The target is the regulatory protein RecX from a Gammaproteobacteria bacterium.

Target sequence: MAAKPDTKIRDCIMRILARREHGVSEVRQKLAQRGFDKDRADHIIALFQKEDLISDARFAAAYVRSRRQRGYGPRHIEQTLSSKHVQAEDVVVALESFSDWANLALQTRTRRFGEALPIDFKEKSKQMRFLQQRGFSHDHIRFAMAEND

Starting antibody Fv, numbered sequentially along each chain: VH: DVQLQESGPSLVKPSQTLSLTCSVTGDTKSYIFWSWIRKFPGNRLEYMGYVAVFDITFYNPSLKSRISITRDTSKNQYYLDLNSVTTEDTATYYCANQRLEYWGQGTLVTVSA VL: DIVLTQSPATLSVTPGNSVSLSCRASQSVDENLHWYQQKSHESPRLLIKAAADRMSGIPSRFSGSGSGTDFTLSINSVETEDFGMYFCQQIEDPPSTFGGGTKLEIK

Here is the predicted structure of the unmutated complex.
Amino acid sequence: MAAKPDTKIRDCIMRILARREHGVSEVRQKLAQRGFDKDRADHIIALFQKEDLISDARFAAAYVRSRRQRGYGPRHIEQTLSSKHVQAEDVVVALESFSDWANLALQTRTRRFGEALPIDFKEKSKQMRFLQQRGFSHDHIRFAMAEND
Amino acid sequence: DVQLQESGPSLVKPSQTLSLTCSVTGDTKSYIFWSWIRKFPGNRLEYMGYVAVFDITFYNPSLKSRISITRDTSKNQYYLDLNSVTTEDTATYYCANQRLEYWGQGTLVTVSA
Amino acid sequence: DIVLTQSPATLSVTPGNSVSLSCRASQSVDENLHWYQQKSHESPRLLIKAAADRMSGIPSRFSGSGSGTDFTLSINSVETEDFGMYFCQQIEDPPSTFGGGTKLEIK
């Protein structure tokens, strides 16, 4: 049996992972919030990584799927994964696993504003700003606004 | 992708121990928790607990010290023992993977005098 | 334990119409709420995880929404294969708990 604090750390990590995939940074932060010693927490996290119980690659893939279903674009997703210290390599792989971002932008616009395209410049600008705030690229927004030139 | 199958007795007498086995096949190394859930007559579901790597367990407090969940990783088998059963333990018992994505077919266990 | 209250208990609908099923938690579960479908003589099937994340292979006519204490499962244009029981589950506070279910049946 590991030391009593290490057992509590392992139990806490298992409870965290039971909910969903987590990145290493997220697990570390949650353990710190619970008051666990940083060095002991990092040791146990490393064991979980070695056993493939924690994986930033799987976390990134799951995060991309969750966010795109909620109408978020790749720029938003990339910024969040980077802020969670996911390696750029894993972020790129996760984002490239989905290729239909332009159509997702169209669906996201339609869901919020309806299928009719705006004629008025102010309404068009409003819809484009919404898609930009959701993290869609310029090309995706042009497609969603039916500007295919 | 995993397949789960519950096995064990369909009839147990009051005060005895209910013992069930979950046999798992497929991509078993991708999953680290194995849960037991039961469904009572009347469509009430109860999460019973899990066993995981390092023999870490969680048990629903409603089952207190009556429940034990264990594993034999070499056989990819996971075991539920529920002690001192009563007629109120009559239910369909399911095993499932972590996050309850894959479920066994369920086995009805009747506790009857 | 967190109590999940599902309403209505039974919902009768003509195929092609849309429905909404409610799940209310006795305290906040954040977004840690799952939805399951269970048809007669079948095991539960996870439809939606984390309030709104539809599982792979689940038709797009199913959608989930909500956070905190109030959650909704929506089925747009109900099909005949959709009839059965629907359960919500919280995974925020152990032990995990389920709602009492909503039976979706043909009108």
């Amino acid at each position: 049996m590991a030391a009593k604090p290490d057992t509590k750390i392992r139990d806490c990590i298992m409870r965290i992972l039971a909910r969903r995939e987590h990145g290493v940074s997220e697990v570390r932060q949650k353990l710190a919030q619970r008051g666990f010693d940083k060095d002991r927490a990092d040791h146990i996290i490393a064991l979980f990584q070695k056993e493939d119980l924690i994986s930033d690659a799987r976390f990134a893939a799951a995060y991309v799927r969750s966010r795109r279903q909620r109408g978020y674009g790749p720029r938003h997703i990339e910024q969040t994964l980077s802020s969670k210290h996911v390696q750029a390599e894993d972020v790129v792989v996760a984002l490239e696993s989905f290729s239909d971002w332009a159509n997702l932008a169209l669906q996201t616009r339609t869901r919020r504003f309806g299928e009719a395209l705006p004629i008025d410049f102010k309404e068009k600008s409003k819809q484009m700003r919404f898609l930009q705030q959701r993290g869609f690229s310029h090309d995706h927004i042009r497609f969603a606004m039916a500007e295919n030139d | 992708d995993v397949q789960l199958q519950e096995s064990g007795p369909s009839l147990v007498k009051p005060s005895q121990t209910l013992s069930l086995t979950c046999s798992v096949t497929g991509d078993t190394k991708s999953y680290i928790f194995w849960s037991w859930i039961r469904k009572f007559p009347g469509n009430r579901l109860e999460y019973m607990g899990y066993v995981a790597v390092f023999d870490i367990t969680f048990y629903n407090p409603s089952l207190k010290s009556r429940i034990s969940i264990t594993r034999d990783t070499s056989k990819n088998q996971y075991y539920l023992d529920l002690n001192s059963v009563t007629t109120e333990d009559t239910a369909t018992y399911y095993c499932a993977n972590q996050r309850l994505e894959y479920w066994g077919q369920g086995t009805l266990v009747t506790v009857s005098a | 334990d967190i109590v999940l209250t599902q309403s209505p208990a039974t919902l009768s609908v003509t195929p092609g119409n849309s429905v909404s099923l409610s799940c209310r938690a006795s305290q906040s579960v954040d977004e840690n709420l799952h939805w399951y479908q269970q048809k007669s003589h079948e095991s539960p099937r996870l439809l939606i995880k984390a309030a709104a994340d539809r599982m792979s292979g689940i038709p797009s006519r199913f959608s989930g929404s909500g956070s905190g204490t109030d959650f909704t499962l929506s089925i747009n244009s109900v099909e005949t294969e959709d009839f059965g029981m629907y359960f919500c589950q919280q995974i925020e506070d152990p032990p995990s708990t389920f709602g009492g279910g909503t039976k979706l049946e043909i009108k």

All structures and binding outcomes here are computational predictions, and none has been measured.

We begin with heavy A52F and light E92S. Heavy A52 rests against target M14, while light E92 holds target R19 through a salt bridge and a backbone hydrogen bond. What is your best estimate: do these edits strengthen, weaken or preserve binding? They weaken it, by this prediction. The variant has no reliably modelled pose, so we cannot inspect its contacts. Added bulk and lost charge are both plausible causes. The starting design remains the running best.

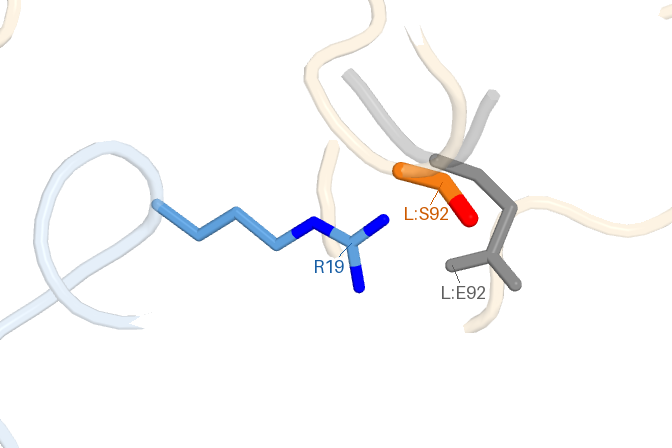
Light E92S is shown beside target R19, with the old side chain in gray, the new one in orange and the target in blue. Here and below, any dashes link polar atoms that lie close in one sampled model; only those that persist from model to model count as bonds in the text.

Now take light A52M and light S56E. The alanine only grazes target R70, and the serine has no steady partner. Will the target be bound less tightly? No, far more tightly, the prediction says, and this variant becomes the running best. Light M52 lies against target R70, and light E56 forms a salt bridge with target R65. Longer side chains probably reach these arginines more easily, though we cannot divide the credit here.

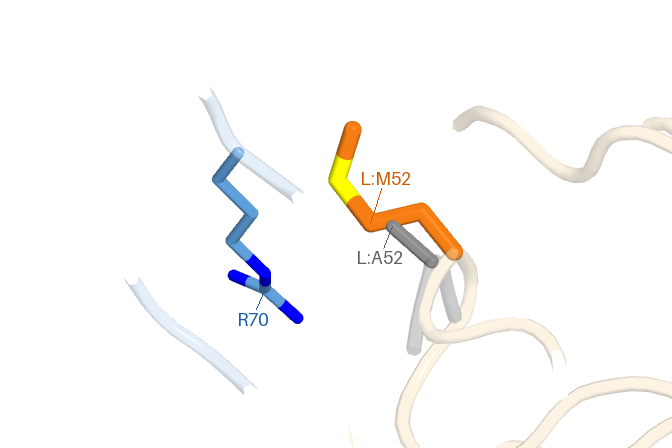
Light A52M is shown with target R70.

Heavy Q98L replaces a glutamine that makes no lasting contact with the target. Does the antibody bind better with leucine? Yes, predicted binding is better, and the edit is carried forward. Heavy L98 settles against target A18, heavy F33 trades that alanine for target L53, and heavy I32 picks up target E51. A nonpolar side chain seems to suit the small hydrophobic surface that A18 offers on the target's helix.

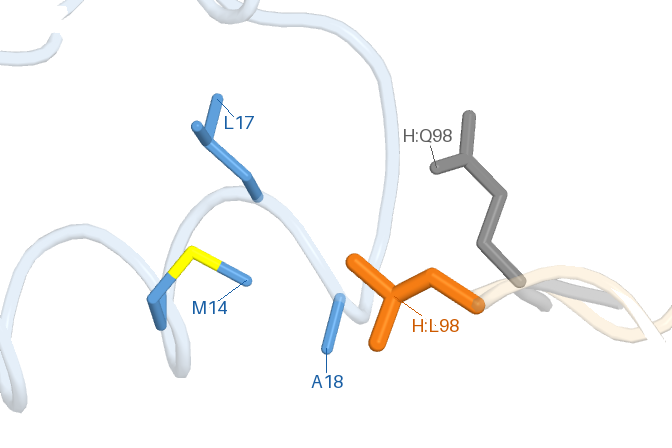
Heavy Q98L is shown with target M14, L17 and A18.

Consider light M52D with light E56D. The methionine leans on target R70, and the glutamate lies along target R65 and pairs with its charge. Your verdict: tighter, looser or the same? Far looser, as computed, so the running best stands. Light D52 does form a salt bridge with target R70, but that arginine loses its bonds to light E31 and A50. Light D56 hardly reaches target R65 and Q69. Light D53 exchanges its hydrogen bond to target S66 for a salt bridge with target R65, which now also sits near the like charge of light K49. Apparently, opposite charge helps little if it disrupts the surrounding network.

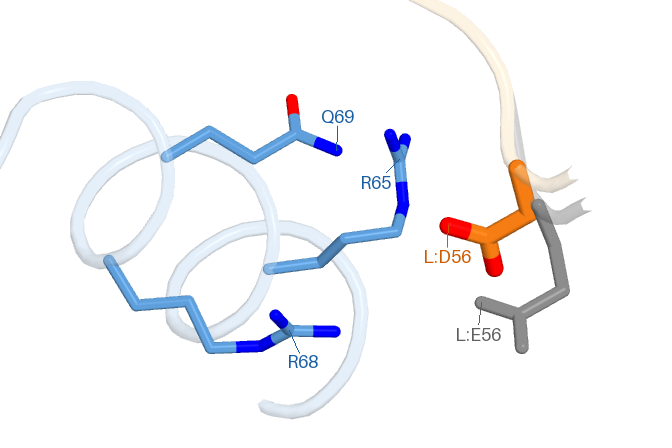
Light E56D is shown with target R65, R68 and Q69.

Light I91T and light E92D change residues whose backbones both hydrogen-bond to target R19. The isoleucine also presses against this arginine, and the glutamate forms a salt bridge with it. How do the edits alter recognition? Predicted recognition worsens, and neither is kept. Light D92 retains both kinds of bond, whereas light T91 scarcely meets the arginine. That points toward the smaller, more polar threonine as the cause, without isolating it.

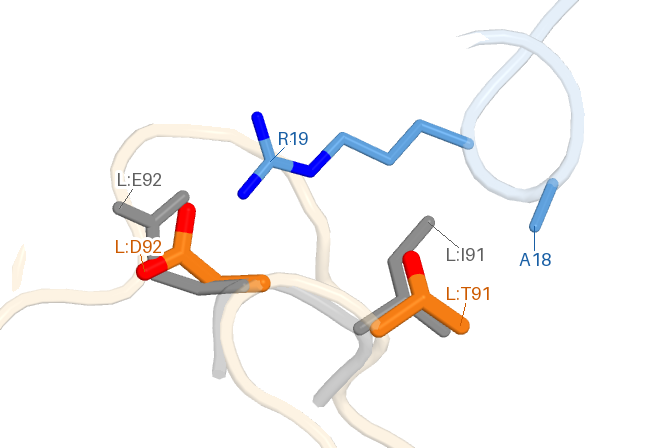
Light I91T and E92D are shown with target A18 and R19.

Next come heavy V53P and heavy I56V. Heavy V53 touches target E51 and L53, and heavy I56 touches target R10 and M14. Would you estimate that binding is strengthened, weakened or preserved? Strengthened, by this computed estimate, and we have a new running best. Heavy P53 keeps only target L53, and heavy V56 keeps the same partners. Nearby, heavy F54 gains target L53, while heavy I32 loses target E51. Proline restricts the backbone and may help seat the neighbouring phenylalanine, although either edit could be responsible.

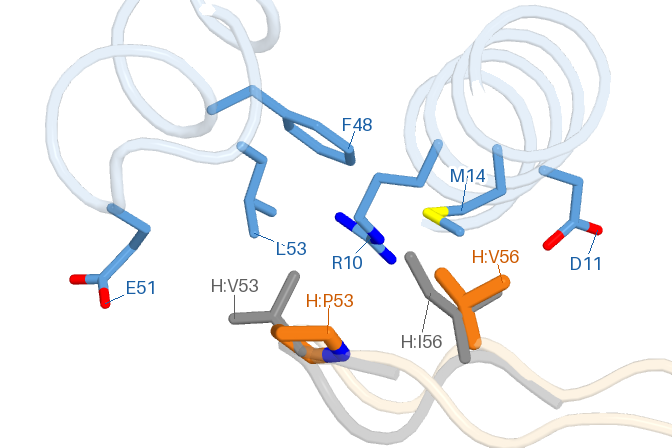
Heavy V53P and I56V are shown with target R10, M14, F48, E51 and L53.

Suppose we make heavy Y50V and heavy R99D. The tyrosine contacts target M14. The arginine hydrogen-bonds to the backbone of target L17 and R20, lies against target R20 and E21, and forms a salt bridge with the latter. Will the target be held less tightly? Yes, far less tightly in the prediction, so both edits are dropped. No dependable pose emerges. Aspartate cannot donate those hydrogen bonds and would probably repel target E21, but losing the tyrosine ring may also matter.

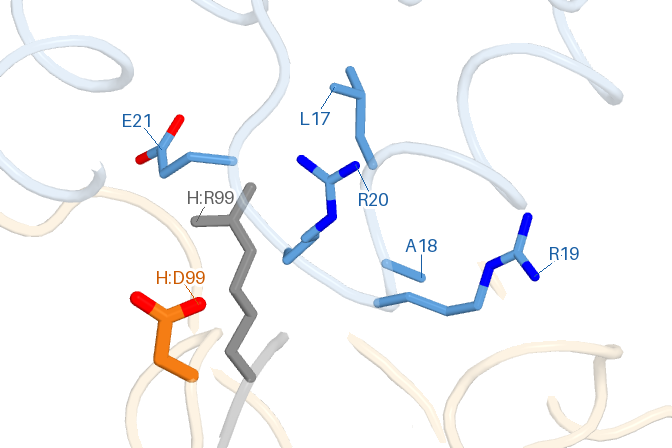
Heavy R99D is shown with target residues L17 through E21.

Heavy A52F now returns alone, again replacing the alanine beside target M14. Does the antibody bind better with it? No, it is predicted to bind worse, and alanine stays. The phenylalanine reaches target M14, F48 and L53, so the contacts do not explain the loss. Perhaps the ring crowds a patch that its neighbours already cover. Touching more of the target need not mean fitting it better.

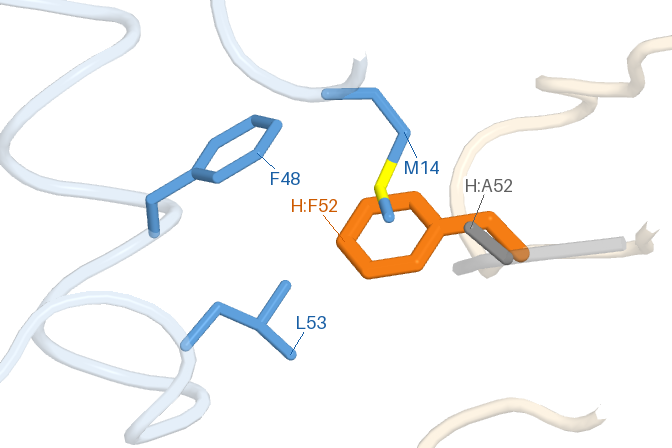
Heavy A52F is shown with target M14, F48 and L53.

Here we pair heavy R99H with light M52Q. The arginine bonds to the backbone of target L17 and R20 and pairs with target E21, while the methionine rests on target R70. Is binding tighter, looser or the same? Much looser, as modelled, and the running best is unchanged. Light Q52 still meets target R70. Heavy H99 keeps the hydrogen bond to target L17 and touches target R20, but the other bonds disappear. Heavy F54, V56 and L98 also lose target L53, R10 and M14, respectively. The shorter, mostly neutral histidine looks the likelier cause, though glutamine may contribute.

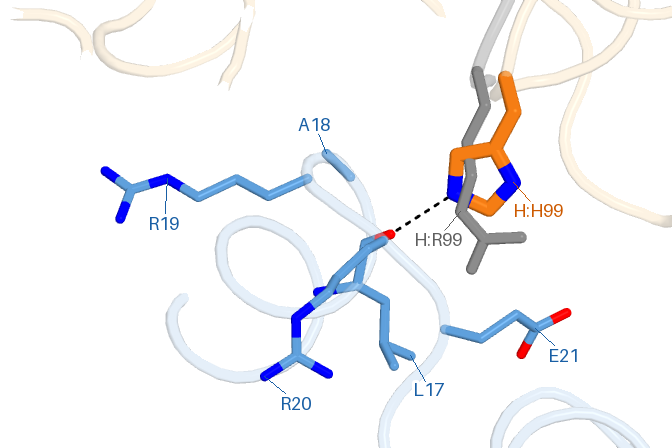
Heavy R99H is shown with target residues L17 through E21.

Turn to heavy F33M and light I91V. The phenylalanine sits against target M14 and L53, and the isoleucine both touches target R19 and bonds to it through the backbone. What happens to recognition? It is predicted to improve, and both edits join the running best. The new residues keep those same contacts, and heavy R99 even loses its hydrogen bond to target R20, so the contacts leave the gain unexplained. Slightly smaller side chains that remain hydrophobic may simply fit more comfortably.

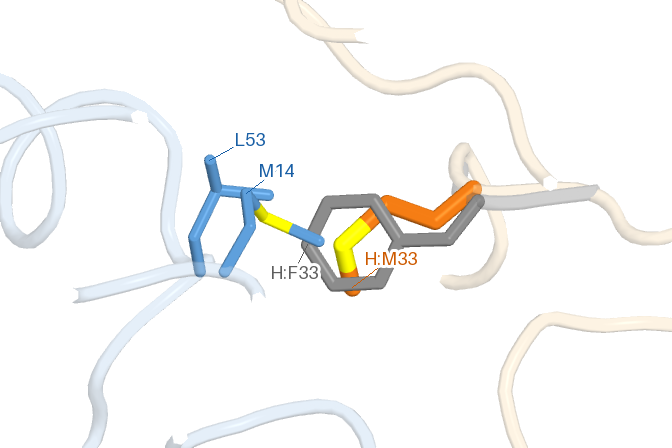
Heavy F33M is shown with target M14 and L53.

Light E31K reverses a charge that pairs with target R70, and light M55L replaces a residue whose backbone hydrogen-bonds to target R65. What is your estimate for the pair: does it strengthen, weaken or preserve binding? It weakens predicted binding and is set aside. Neither new residue keeps a steady contact. Lysine is presumably unwelcome beside an arginine, and the branched leucine might shift the backbone away from its partner.

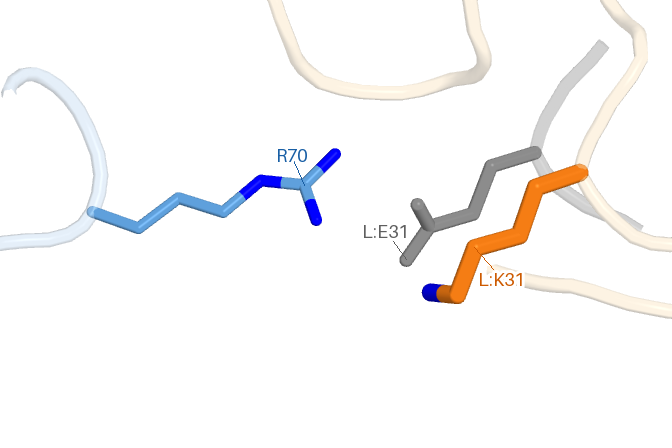
Light E31K is shown with target R70.

Heavy M33F restores the earlier phenylalanine, this time alongside heavy L98A. The methionine touches target M14 and L53, and the leucine covers target M14 and A18. Will the target be bound less tightly? Yes, less tightly by computation, so we keep the running best. Heavy F33 meets target M14 and A18, heavy A98 only brushes the latter, and heavy Y50 loses target M14. Heavy V56 gains target D11, and heavy R99 regains its hydrogen bond to target R20. These gains seem not to make up for the disturbed hydrophobic packing.

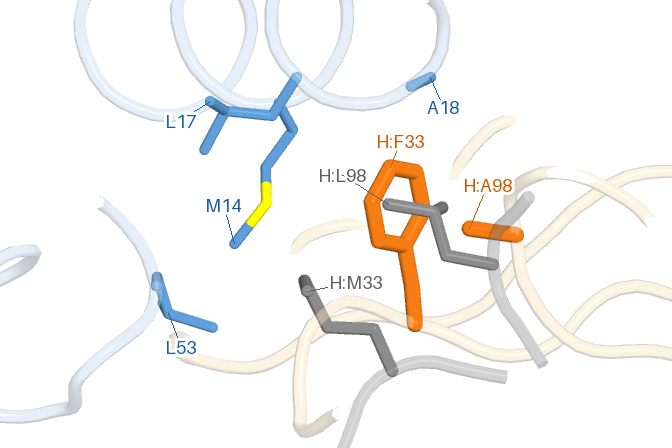
Heavy M33F and L98A are shown with target M14, L17, A18 and L53.

Now try light D53E with light P94E. The aspartate touches and hydrogen-bonds to target S66 and forms a salt bridge with target R70, while the proline just skims target R15. Does this variant bind better? No, it is expected to bind worse, and it is not kept. Light E53 lies against target R65 and S66 without either former bond. Light E94 contacts target R15 but forms no salt bridge. Aspartate's shorter reach probably suits light position 53, though removing the proline could also carry a cost.

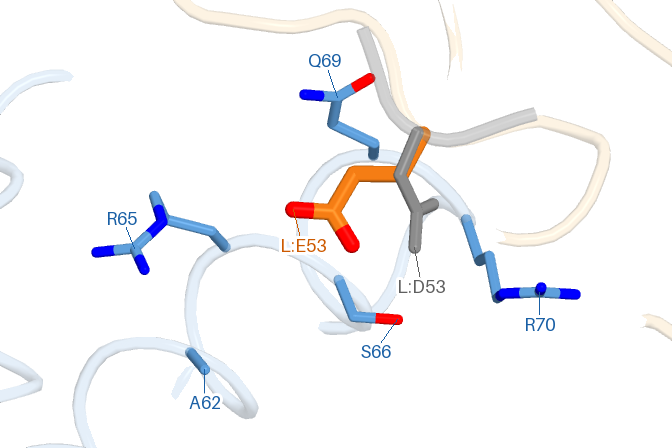
Light D53E is shown with target R65, S66, Q69 and R70.

Heavy Y50K, made alone, replaces the tyrosine lying against target M14. Which would you call it: tighter, looser or the same? Far looser, according to the prediction, and tyrosine stays. The lysine makes only glancing contact with target M14 and A18, although heavy R99 recovers its hydrogen bond to target R20. The likely problem is that a broad ring has given way to a flexible, charged chain beside a nonpolar surface.

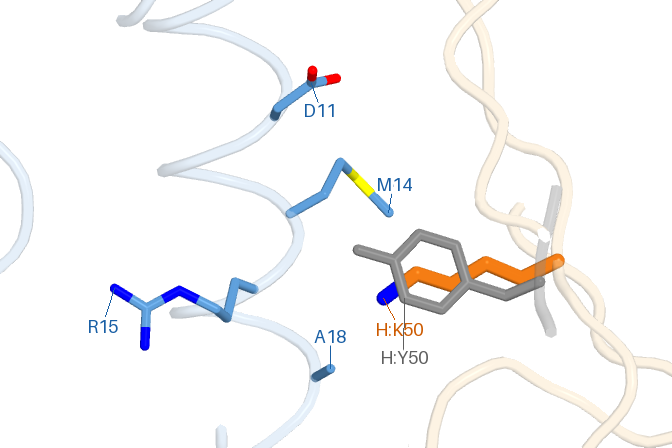
Heavy Y50K is shown with target D11, M14, R15 and A18.

Take light N32D together with light M55A. The asparagine hardly contacts target R19, and the methionine's backbone bonds to target R65. How does recognition change? It is about unchanged in the prediction, so the running best remains. Light D32 stays at the fringe of target R19, light A55 preserves the backbone bond, and light V91 loses its own to target R19. Methionine seems dispensable at light position 55, unless the edits offset each other.

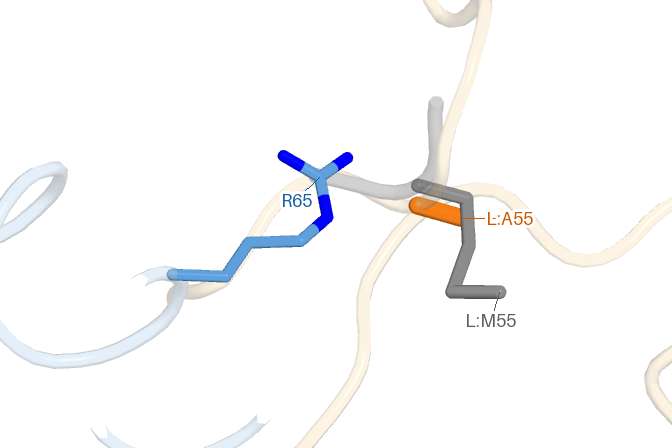
Light M55A is shown with target R65.

Light E56S restores the starting serine in place of a glutamate that by now only grazes target R65. Do you expect it to strengthen, weaken or preserve binding? It roughly preserves it, by this computed estimate, and the running best keeps its glutamate. Serine makes no steady contact. The charge appears unnecessary here, which suggests that light A52M mattered more in the earlier pair, although the design has changed since then.

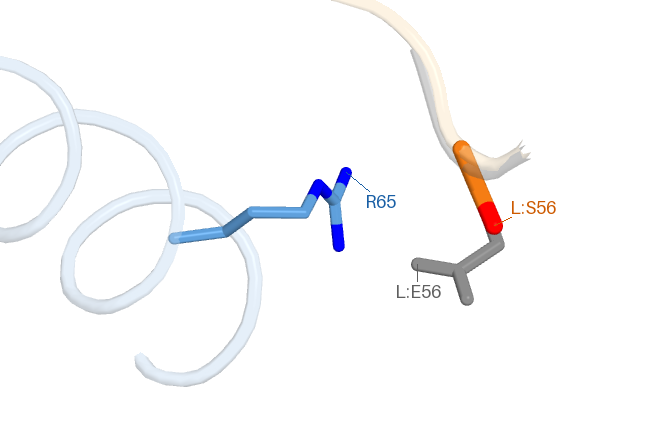
Light E56S is shown with target R65.

Consider heavy F54A with light R54S. The phenylalanine nestles among target R10, L47, F48, E51 and L53, and the arginine's backbone hydrogen-bonds to target R65 and Q69. Will the target be held less tightly? Yes, far less tightly as modelled, and neither edit is kept. Light S54 retains the backbone bonds, whereas heavy A54 has no stable contact. Losing the ring is therefore the likelier cause, though it is not tested alone.

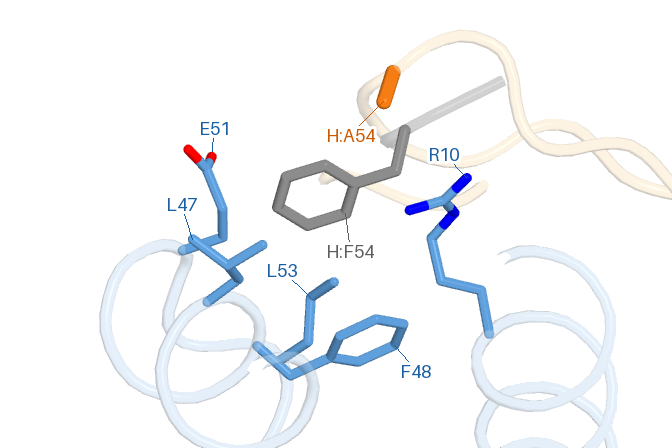
Heavy F54A is shown with target R10, L47, F48, E51 and L53.

The overall best carries heavy F33M, V53P, I56V and Q98L with light A52M, S56E and I91V. It is predicted to bind far better than the start, and its interface is modelled with confidence.

Its sequence: VH: DVQLQESGPSLVKPSQTLSLTCSVTGDTKSYIMWSWIRKFPGNRLEYMGYVAPFDVTFYNPSLKSRISITRDTSKNQYYLDLNSVTTEDTATYYCANLRLEYWGQGTLVTVSA VL: DIVLTQSPATLSVTPGNSVSLSCRASQSVDENLHWYQQKSHESPRLLIKAAMDRMEGIPSRFSGSGSGTDFTLSINSVETEDFGMYFCQQVEDPPSTFGGGTKLEIK

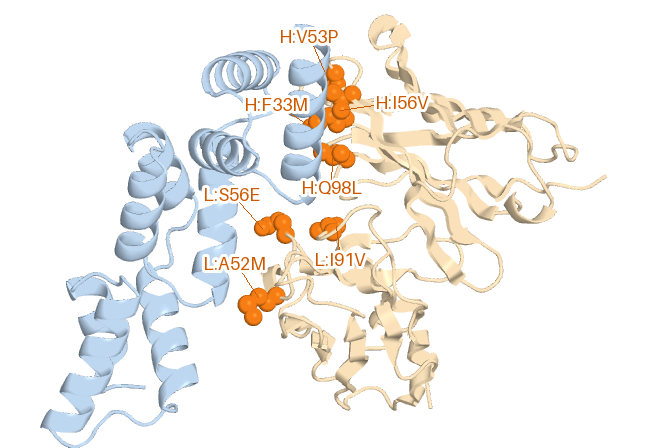
The whole final complex is shown with the target in pale blue, the binder in pale orange and the side chains that differ from the start as orange spheres.

So what does this target want? Over target M14, A18, F48 and L53, the predictions favor a fitted hydrophobic surface: aromatic rings at heavy 50 and 54, leucine at heavy 98 and a small alanine at heavy 52, supported by heavy I32, M33, P53 and V56. They favor arginine at heavy 99 to reach target E21 and the backbone of target L17. Target R19 appears best served by a nonpolar residue at light 91 beside an acid at light 92. Around target S66 and R70, they favor light E31, M52 and D53, while light 54 and 55 bond through their backbones to the same helix.

The predictions argue against extra bulk at heavy 52 and lysine at heavy 50. Less directly, through paired edits, they discourage shrinking heavy 54, 98 or 99, making light 52 or 91 polar, and reversing the charge at light 31. Although the site is rich in arginine, they do not reward every added acid, and its length and placement seem to matter as much as its charge.